Side-chain swaps in a minibinder against phycocyanin

The target is phycocyanin, from Cyanophyceae: MLTMNRTLDEKIANIDHVYLNDSDLFNLERFANSFSVRVKTYNLLRDRADEITIKALKLLAQQYPELVQKQLQRCKYDMSNVIRYTSLSVLRDDELFFRETLMDWLANIINSYQIAKECSTAYRLLQSVVDEMLPAECAALVKPYSEMAIAALLNA

The starting design is a 75-residue helical minibinder: SGFLREMGLTAAELRRVMARMLREQQEDSDELARLVKAYRRSGEQRILKAIIKVVQSIIEKYDLVEEASELLAEQ

This is the structural model for those sequences.
């Protein structure tokens, strides 16, 4: 999946000899028409981040109580960052932004603590809380990013 | 290392910048939809240039929202 920035950067370099093809126009139209749901999703995640974090941590503690007890402040910090980077990625409609900002940061944490399974469980639980607390159309925009993160963690 | 960081903005000022950028992006997105529809009908290079300008404006505003979010998280 290409970001809008990269698609247009390539086209801009040769503007006098370039047309937008049907795929480019489809992607631009989807981007423009989805903005109001993307900004709604961003605002809800931002405004409800603390509640989402607390609910997700309570669920995680049921499966990994020792991890959460010993590392509560670290888990809260990490999950808040996950919500923030995911919300920005939804707003931008930008998978590459997500990979460059959040997944590189997660890889550093996983390598330091060898907690890929626990992190993938945390992402699944975070998505379940988002599904509960946000409108279905908003939760659907979050889900692809959660799936990318879970897939990367399970294949690490 | 960003535009907003060099301005030394307060948290309240950062929130106002973010809110303004999000509002302006709605206008840009509406304009982009109109321009794409027009380009489908004509293929005119003038419309393509307008699309590029609007997308660049959208990207600049997303970058400002991202920077504001980072600065707020540091506080």
């Amino acid at each position: 999946m290409l970001t809008m920035n990269r698609t247009l950067d390539e086209k801009i370099a040769n503007i006098d000899h370039v047309y937008l093809n049907d795929s480019d126009l489809f992607n631009l139209e989807r981007f423009a028409n989805s903005f109001s749901v993307r900004v709604k999703t961003y605002n809800l995640l931002r405004d409800r981040a603390d509640e989402i974090t607390i609910k997700a941590l309570k669920l995680l503690a049921q499966q990994y109580p020792e991890l959460v007890q010993k590392q509560l402040q670290r888990c809260k910090y990490d999950m808040s960052n996950v919500i923030r980077y995911t919300s920005l990625s939804v707003l931008r409609d930008d998978e590459l932004f997500f990979r460059e900002t959040l997944m590189d940061w997660l890889a550093n944490i996983i390598n330091s603590y060898q907690i890929a399974k626990e992190c993938s469980t945390a992402y699944r639980l975070l998505q379940s809380v988002v599904d509960e607390m946000l409108p279905a159309e908003c939760a659907a925009l979050v889900k692809p990013y959660s799936e990318m993160a879970i897939a990367a963690l399970l294949n690490a | 290392s960003g535009f907003l960081r060099e301005m030394g903005l307060t948290a309240a000022e950062l929130r106002r910048v973010m809110a303004r950028m999000l509002r302006e992006q709605q206008e840009d997105s509406d304009e982009l939809a109109r321009l794409v529809k027009a380009y489908r009908r004509s293929g005119e290079q003038r419309i393509l240039k307008a699309i590029i300008k609007v997308v660049q404006s959208i990207i600049e505003k997303y970058d400002l929202v991202e920077e504001a979010s980072e600065l707020l998280a540091e506080q």

The site is mostly helical and largely nonpolar. The binder's second helix runs past target Leu25, Phe35 and Tyr42. Its third stretches from target Ile12, Ile15 and Leu20 to Arg84, Leu91, Arg92 and Phe97. Every structure and binding outcome here comes from computation, and none from an experiment. Each candidate makes swaps in the baseline, the best design so far, and is compared with it.

1. What does Ile52Glu do in the third helix? Result: predicted affinity is about the same. Ile52 lies against target Ile12 and Ile15, while glutamate reaches only Ile12. A charge seems a poor match for such greasy neighbours, but its carbon stem may supply enough packing. The baseline stays.

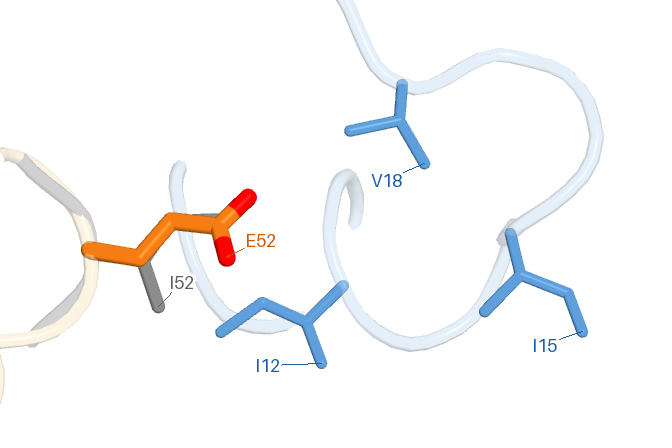
Ile52Glu near target Ile12, Ile15 and Val18, with the old side chain gray, the new one orange and target residues blue. Only one of the repeated predictions is pictured each time, with dashes for its possible hydrogen bonds; a bond that most other predictions lack is treated as absent in the text.

2. How do Gln26Ile and Ile51Trp fare together? Result: predicted affinity is far lower. Binder position 26 moves from target Phe35 to Val39. Ile51 touches target Leu20, and tryptophan adds Ile12 and Leu28, yet binder Tyr39 loses its packing and backbone hydrogen bond with Leu20. Binder Ile58 also shifts from target Phe31 to Phe35. The bulky ring may be crowding the interface, though the swaps cannot be separated. Both are dropped.

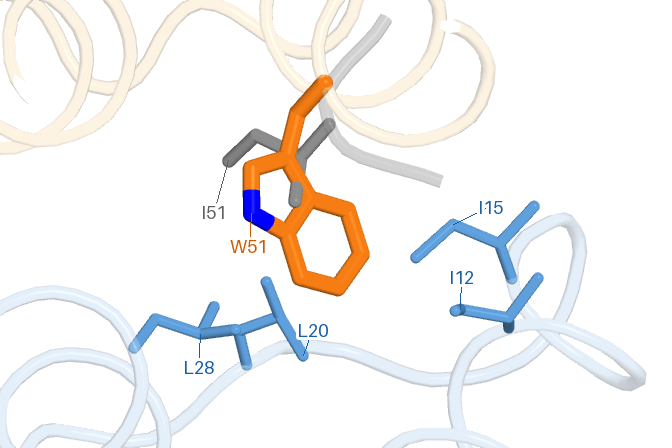
Ile51Trp with target Ile12, Ile15, Leu20 and Leu28.

3. What happens with Tyr62Leu, in the third helix? Result: this swap is predicted to strengthen binding. Tyrosine packs against target Phe31, Leu91 and Arg92, and hydrogen-bonds to Arg38 and the Leu91 backbone. Leucine gives up those bonds, keeps Leu91 and picks up Met4. A compact nonpolar side chain may fit here more easily than a ring with a hydroxyl to satisfy. Leu62 joins the baseline.

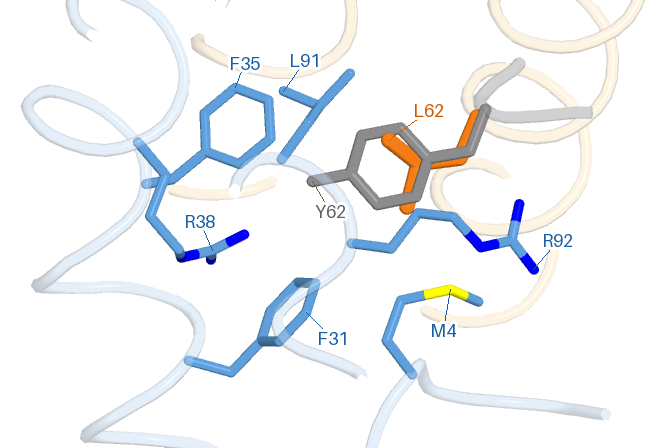
Tyr62Leu among target Met4, Phe31, Arg38, Leu91 and Arg92.

4. Does Val55Leu change anything? Result: the candidate is level with the baseline in silico. Valine only grazes target Leu28, whereas the longer leucine settles against Leu8, Ile12 and Leu28. The chemistry matches, but the contacts do not explain why no gain follows. Val55 remains.

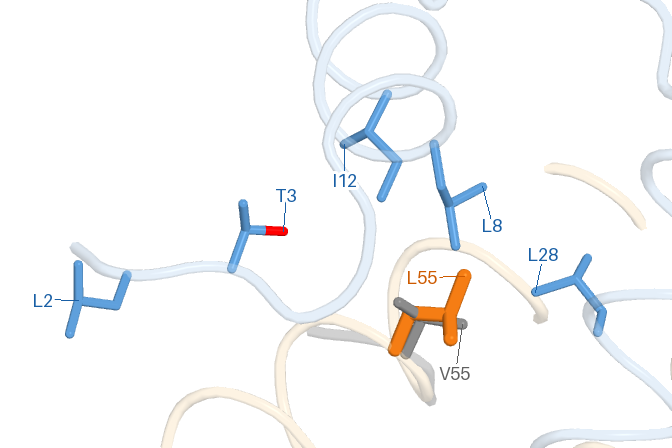
Val55Leu beside target Leu8, Ile12 and Leu28.

5. What comes of Leu48Ala, early in the third helix? Result: it is predicted to be tolerated, with no gain. Leucine covers target Val18 and Leu20, and alanine keeps only Val18. Further along, binder Ile52 meets target Lys11, while binder Gln56 and Ile59 meet target Leu8, perhaps making up the loss. The baseline is unchanged.

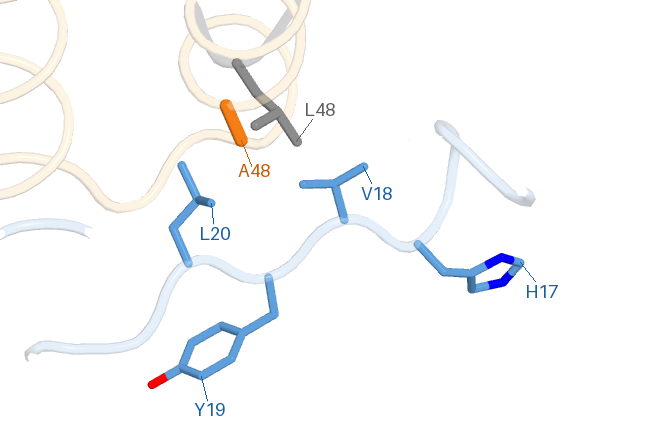
Ala in place of binder Leu48, by target Val18, Tyr19 and Leu20.

6. What about Ile59Glu with Gln75Met? Result: predicted affinity hardly moves. Ile59 rests on target Met4. Glutamate instead touches Leu2 and Asn5 and hydrogen-bonds to Asn5, while binder Leu62 also reaches target Leu2. This loop seems to offer both polar and nonpolar partners. Position 75, at the binder's tip, has no lasting contact in either form. Neither swap is kept.

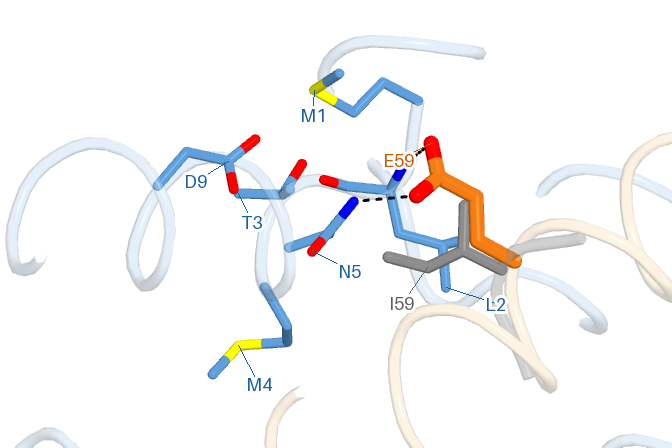
Ile59Glu against target Leu2, Met4 and Asn5.

7. How does the binder respond to Glu6Asp and Gln25Ile? Result: the pair is expected to neither help nor hurt. Position 6, in the first helix, stays clear of the target. Isoleucine at 25 leans on target Phe35 just as glutamine does, and binder Leu62 gains target Phe31. A greasier partner for Phe35 brings no evident benefit here, and the baseline holds.

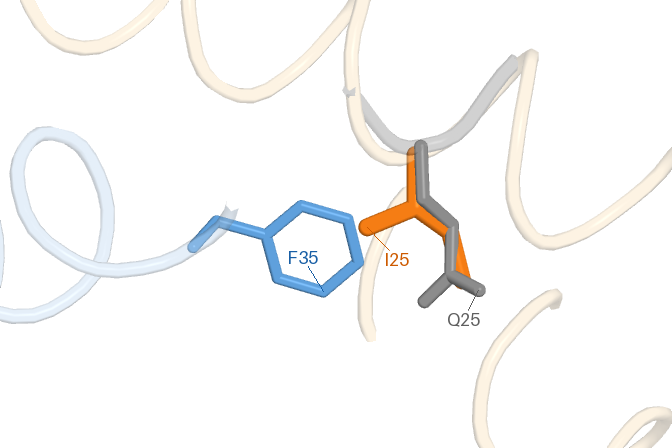
Gln25Ile next to target Phe35.

8. Where do Leu48Met and Glu70Thr lead? Result: predicted binding stays much as it was. Methionine keeps target Leu20 but lets go of Val18, and either residue at 70 only brushes target Arg84. Binder Val55 gains target Leu28, and Ser69 hydrogen-bonds to target Arg84, while binder Arg40 and Ile51 lose their packing on target Leu25 and Leu20. These shifts may cancel out. The pair is set aside.

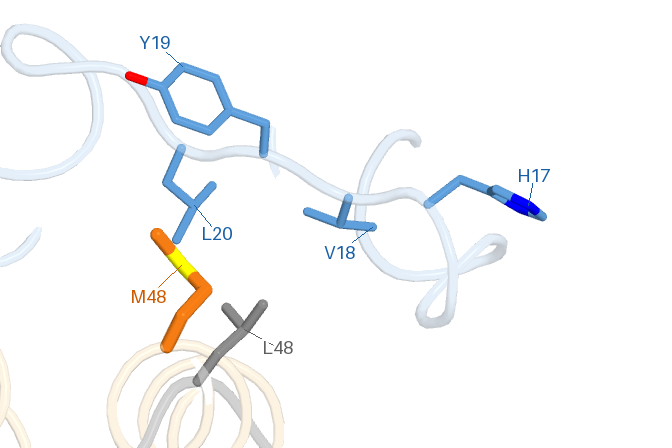
Leu48Met with target Val18, Tyr19 and Leu20.

9. And Leu48Phe? Result: it too ties with the baseline in silico. The ring retains target Val18 and Leu20 and adds Ile15. With alanine, methionine and phenylalanine all accepted, this position appears indifferent to the size of a nonpolar side chain. Leu48 stays.

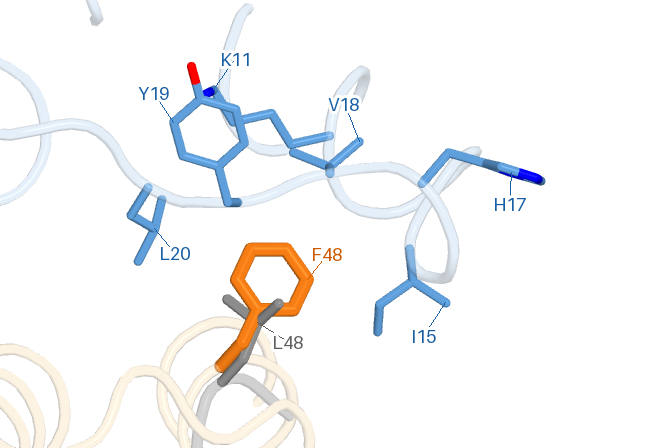
Leu48Phe near target Ile15, Val18 and Leu20.

10. What is the effect of Ala33Val, in the second helix? Result: predicted affinity is essentially unchanged. Alanine skims target Ala32 and Asn33, and valine makes firmer contact with Ala32. That patch is probably too small to matter, and the swap is not adopted.

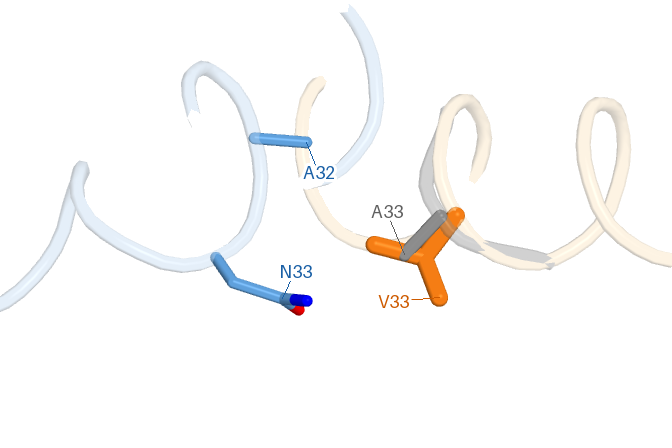
Ala33Val facing target Ala32 and Asn33.

11. How does Gln25Asn combined with Leu32Tyr perform? Result: the candidate underperforms in silico. The shorter asparagine loses target Phe35. Tyrosine replaces leucine's packing on target Ala32 with a hydrogen bond to that residue's backbone, and itself leans on Phe35. The binder takes a different pose, possibly to make room for the ring, though either swap could be responsible. Both are discarded.

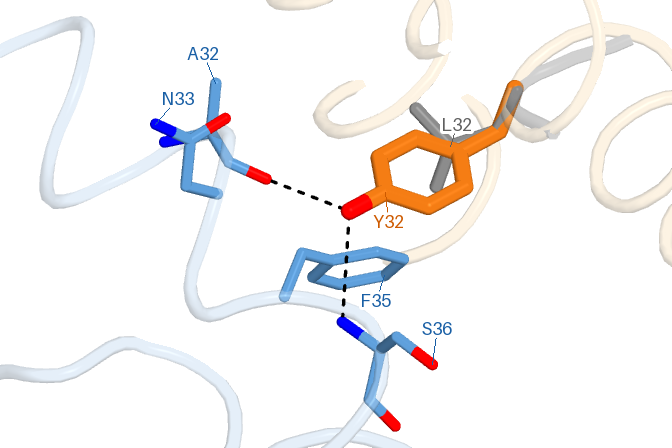
Leu32Tyr near target Ala32 and Phe35, with the old binder laid onto the new pose.

12. What do Phe3Tyr and Ile59Gln bring? Result: they are predicted to be neutral. Binder position 3 has no stable contact before or after. Glutamine preserves isoleucine's packing on target Met4 and adds hydrogen bonds to the backbone of Met4 and Asn5. Such bonds may merely replace ones made with water. The baseline carries on.

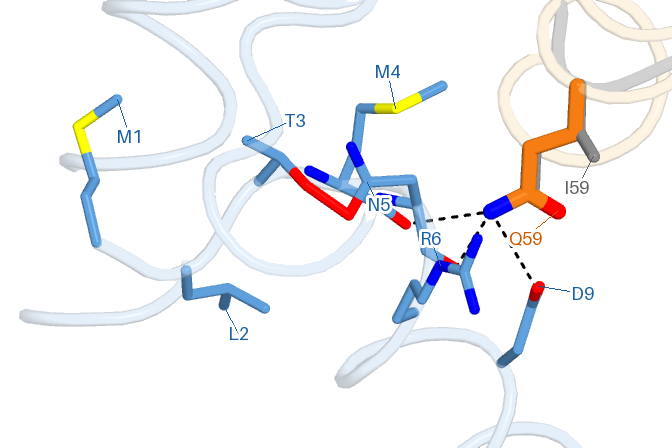
Ile59Gln beside target Met4 and Asn5.

13. What follows from Tyr39Met, in the second helix? Result: this swap is predicted to be severely damaging. Tyrosine packs against target Leu20 and Leu25 and hydrogen-bonds to the Leu20 backbone. Methionine, with neither ring nor hydroxyl, loses all of this and lies against target Glu29 in a changed pose. The tyrosine probably helps fix the binder's position, and it stays.

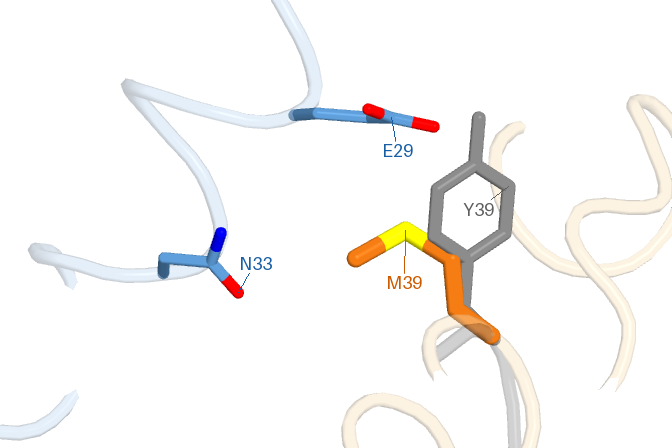
Tyr39Met near target Glu29 and Asn33, with the old binder laid onto the new pose.

14. How do Gln26Asp and Arg40Ile work out? Result: the pair is expected to hurt binding. Gln26 touches target Phe35 and Ser36, but aspartate keeps only Phe35. Isoleucine retains arginine's packing on target Leu25 without its salt bridge to Glu29, and binder Ile51 slips off target Leu20. The cost could come from a charge beside an aromatic ring, the missing bridge, or two residues that suit helices less well. Neither swap goes forward.

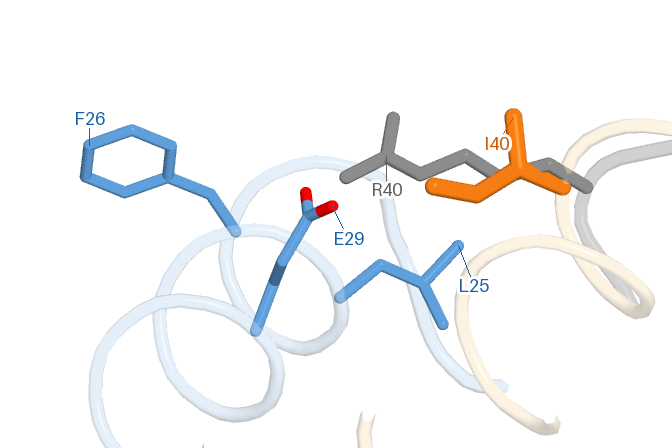
Arg40Ile with target Leu25, Phe26 and Glu29.

15. What does Gln26Tyr do alone? Result: it is predicted to be tolerated, without improvement. Tyrosine keeps target Phe35 and Ser36 and extends to Val39. There seems to be room for a large uncharged side chain but little reward for it, so Gln26 remains.

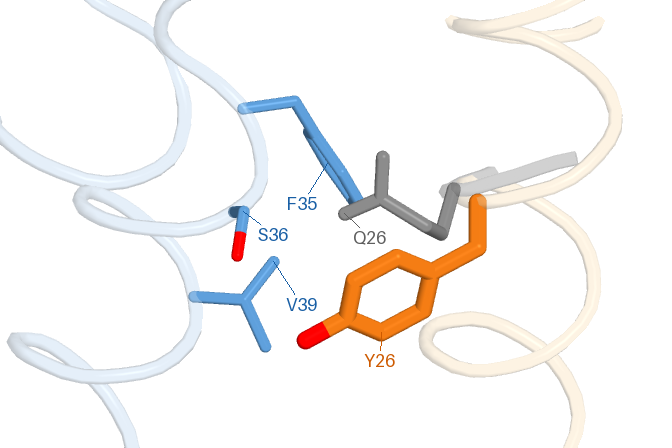
Gln26Tyr alongside target Phe35, Ser36 and Val39.

16. What happens when Gln25Leu accompanies Glu66Trp? Result: the candidate outperforms the baseline in silico. Leucine stays on target Phe35. Tryptophan gives up glutamate's salt bridge to target Arg92 but keeps Phe97, offering it a broad aromatic face. Binder Leu62 gains a backbone hydrogen bond to target Arg92, and Ser69 hydrogen-bonds to target Arg84, while binder Ile51 and Ile52 lose target Leu20 and Ile15. Better nonpolar burial is a plausible cause, though neither swap is tested alone. Both enter the baseline.

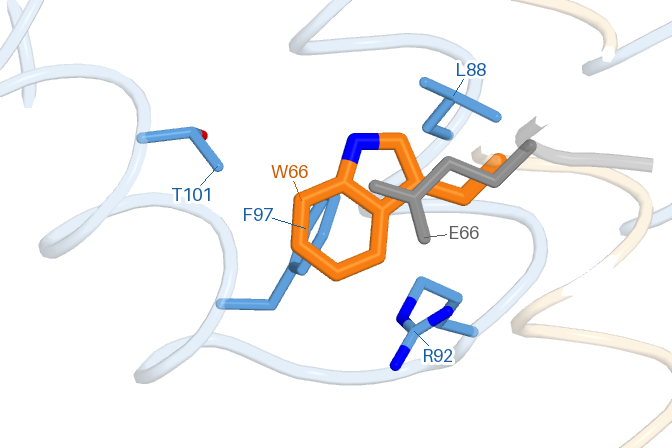
Glu66Trp among target Leu88, Arg92, Phe97 and Thr101.

17. Do Leu25Val and Ser29Arg make a difference? Result: predicted affinity is about equal to the baseline's. Both binder positions still touch target Phe35, and arginine adds packing and a backbone hydrogen bond at target Ala32. Binder Val36 gains target Leu28 and Glu29, and Tyr39 has its hydrogen bond to target Leu20 back. Binder Leu22, Gln26 and Leu32, however, lose target Val39, Ser36 and Ala32 respectively. It looks like an even trade, and is not kept.

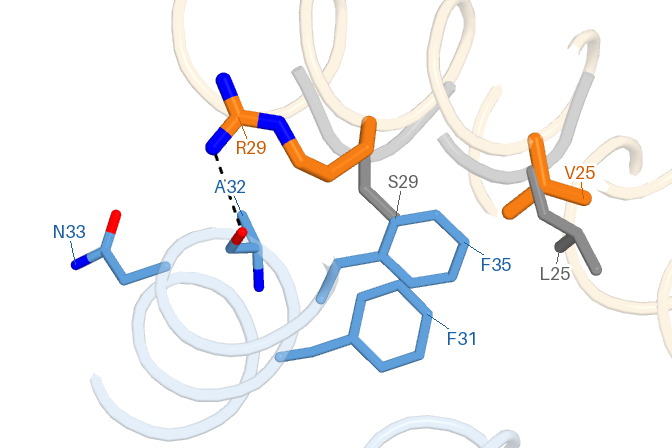
Ser29Arg and Leu25Val near target Ala32 and Phe35.

18. How do Ala33Glu and Arg40Leu compare? Result: the pair is predicted to be tolerated. Alanine only skims the target, whereas glutamate comes close to the like charge of target Glu29. Leucine keeps target Leu25 but forfeits arginine's salt bridge to Glu29. Both changes look electrostatically unfavorable, so charge here seems to count for little, and the lost bridge is a doubtful explanation for candidate 14. The baseline stands.

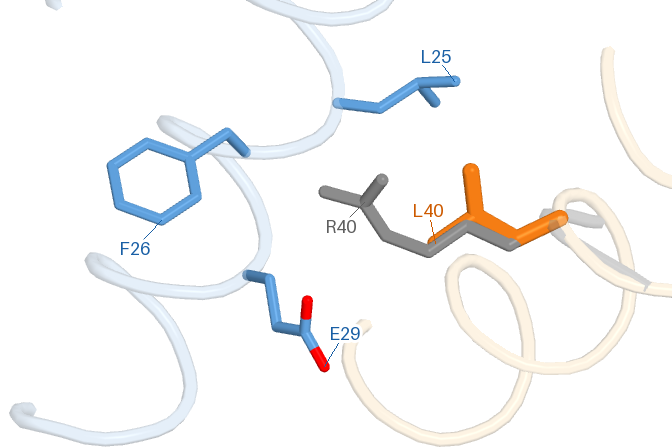
Arg40Leu with target Leu25, Phe26 and Glu29.

19. What does Leu25Ser do? Result: predicted binding is neither stronger nor weaker. Serine still touches target Phe35. Binder Ser29 hydrogen-bonds to the backbone of target Ala32, and Leu62 reaches target Phe35, while binder Leu22 and Leu32 lose target Val39 and Leu28. That so small a residue suffices suggests Trp66 contributes most of the gain in candidate 16. Leu25 is retained.

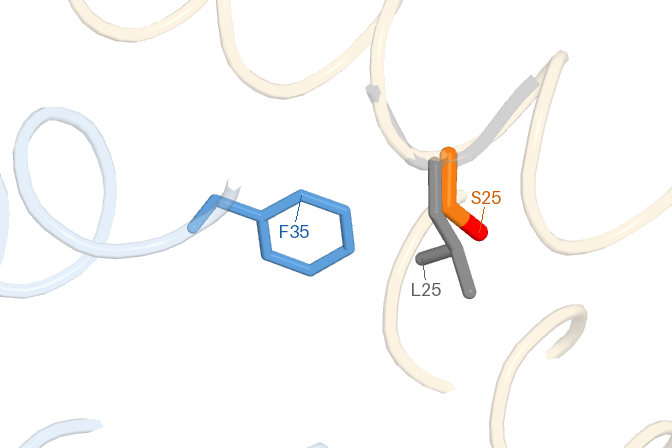
Leu25Ser next to target Phe35.

The best design overall is candidate 16, carrying Gln25Leu, Tyr62Leu and Glu66Trp: SGFLREMGLTAAELRRVMARMLRELQEDSDELARLVKAYRRSGEQRILKAIIKVVQSIIEKLDLVWEASELLAEQ

Its predicted binding is far stronger than the starting design's, and the interface is modelled with confidence.

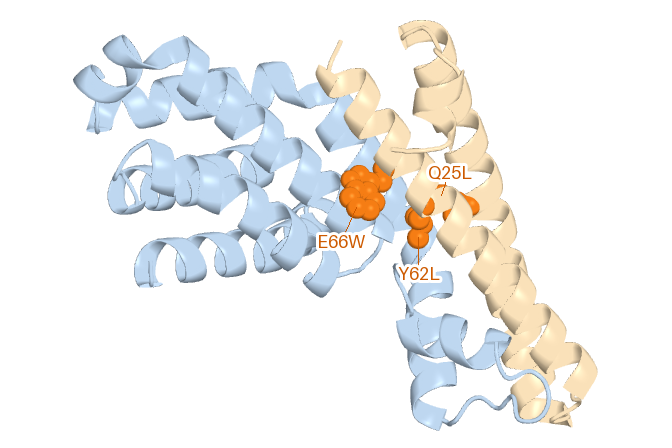
The final complex, with the target pale blue, the binder pale orange and side chains that differ from the start as orange spheres.

So what does this target want? The predictions favor a mostly nonpolar face across the binder's second and third helices. They favor leucine over tyrosine at 62, beside target Leu91, and probably tryptophan at 66, against target Phe97. Binder Tyr39 is worth keeping against target Leu25. Its hydrogen bond is absent from the final model, so the ring may be what matters.

Binder Met18, Leu22 and Val65 pack around target Tyr42, Ile58 meets target Met4 and Phe31, and Asp63 and Glu70 form salt bridges with target Arg92 and Arg84, although none of these is swapped alone. Binder positions 25, 33, 48, 52, 55 and 59 accept varied side chains, and extra contacts alone bring no dependable predicted gain.

The predictions argue against methionine at 39, and against Ile26 with Trp51, Asn25 with Tyr32, and Asp26 with Ile40. Large rings at 32 and 51 deserve caution, though each is seen only alongside another swap.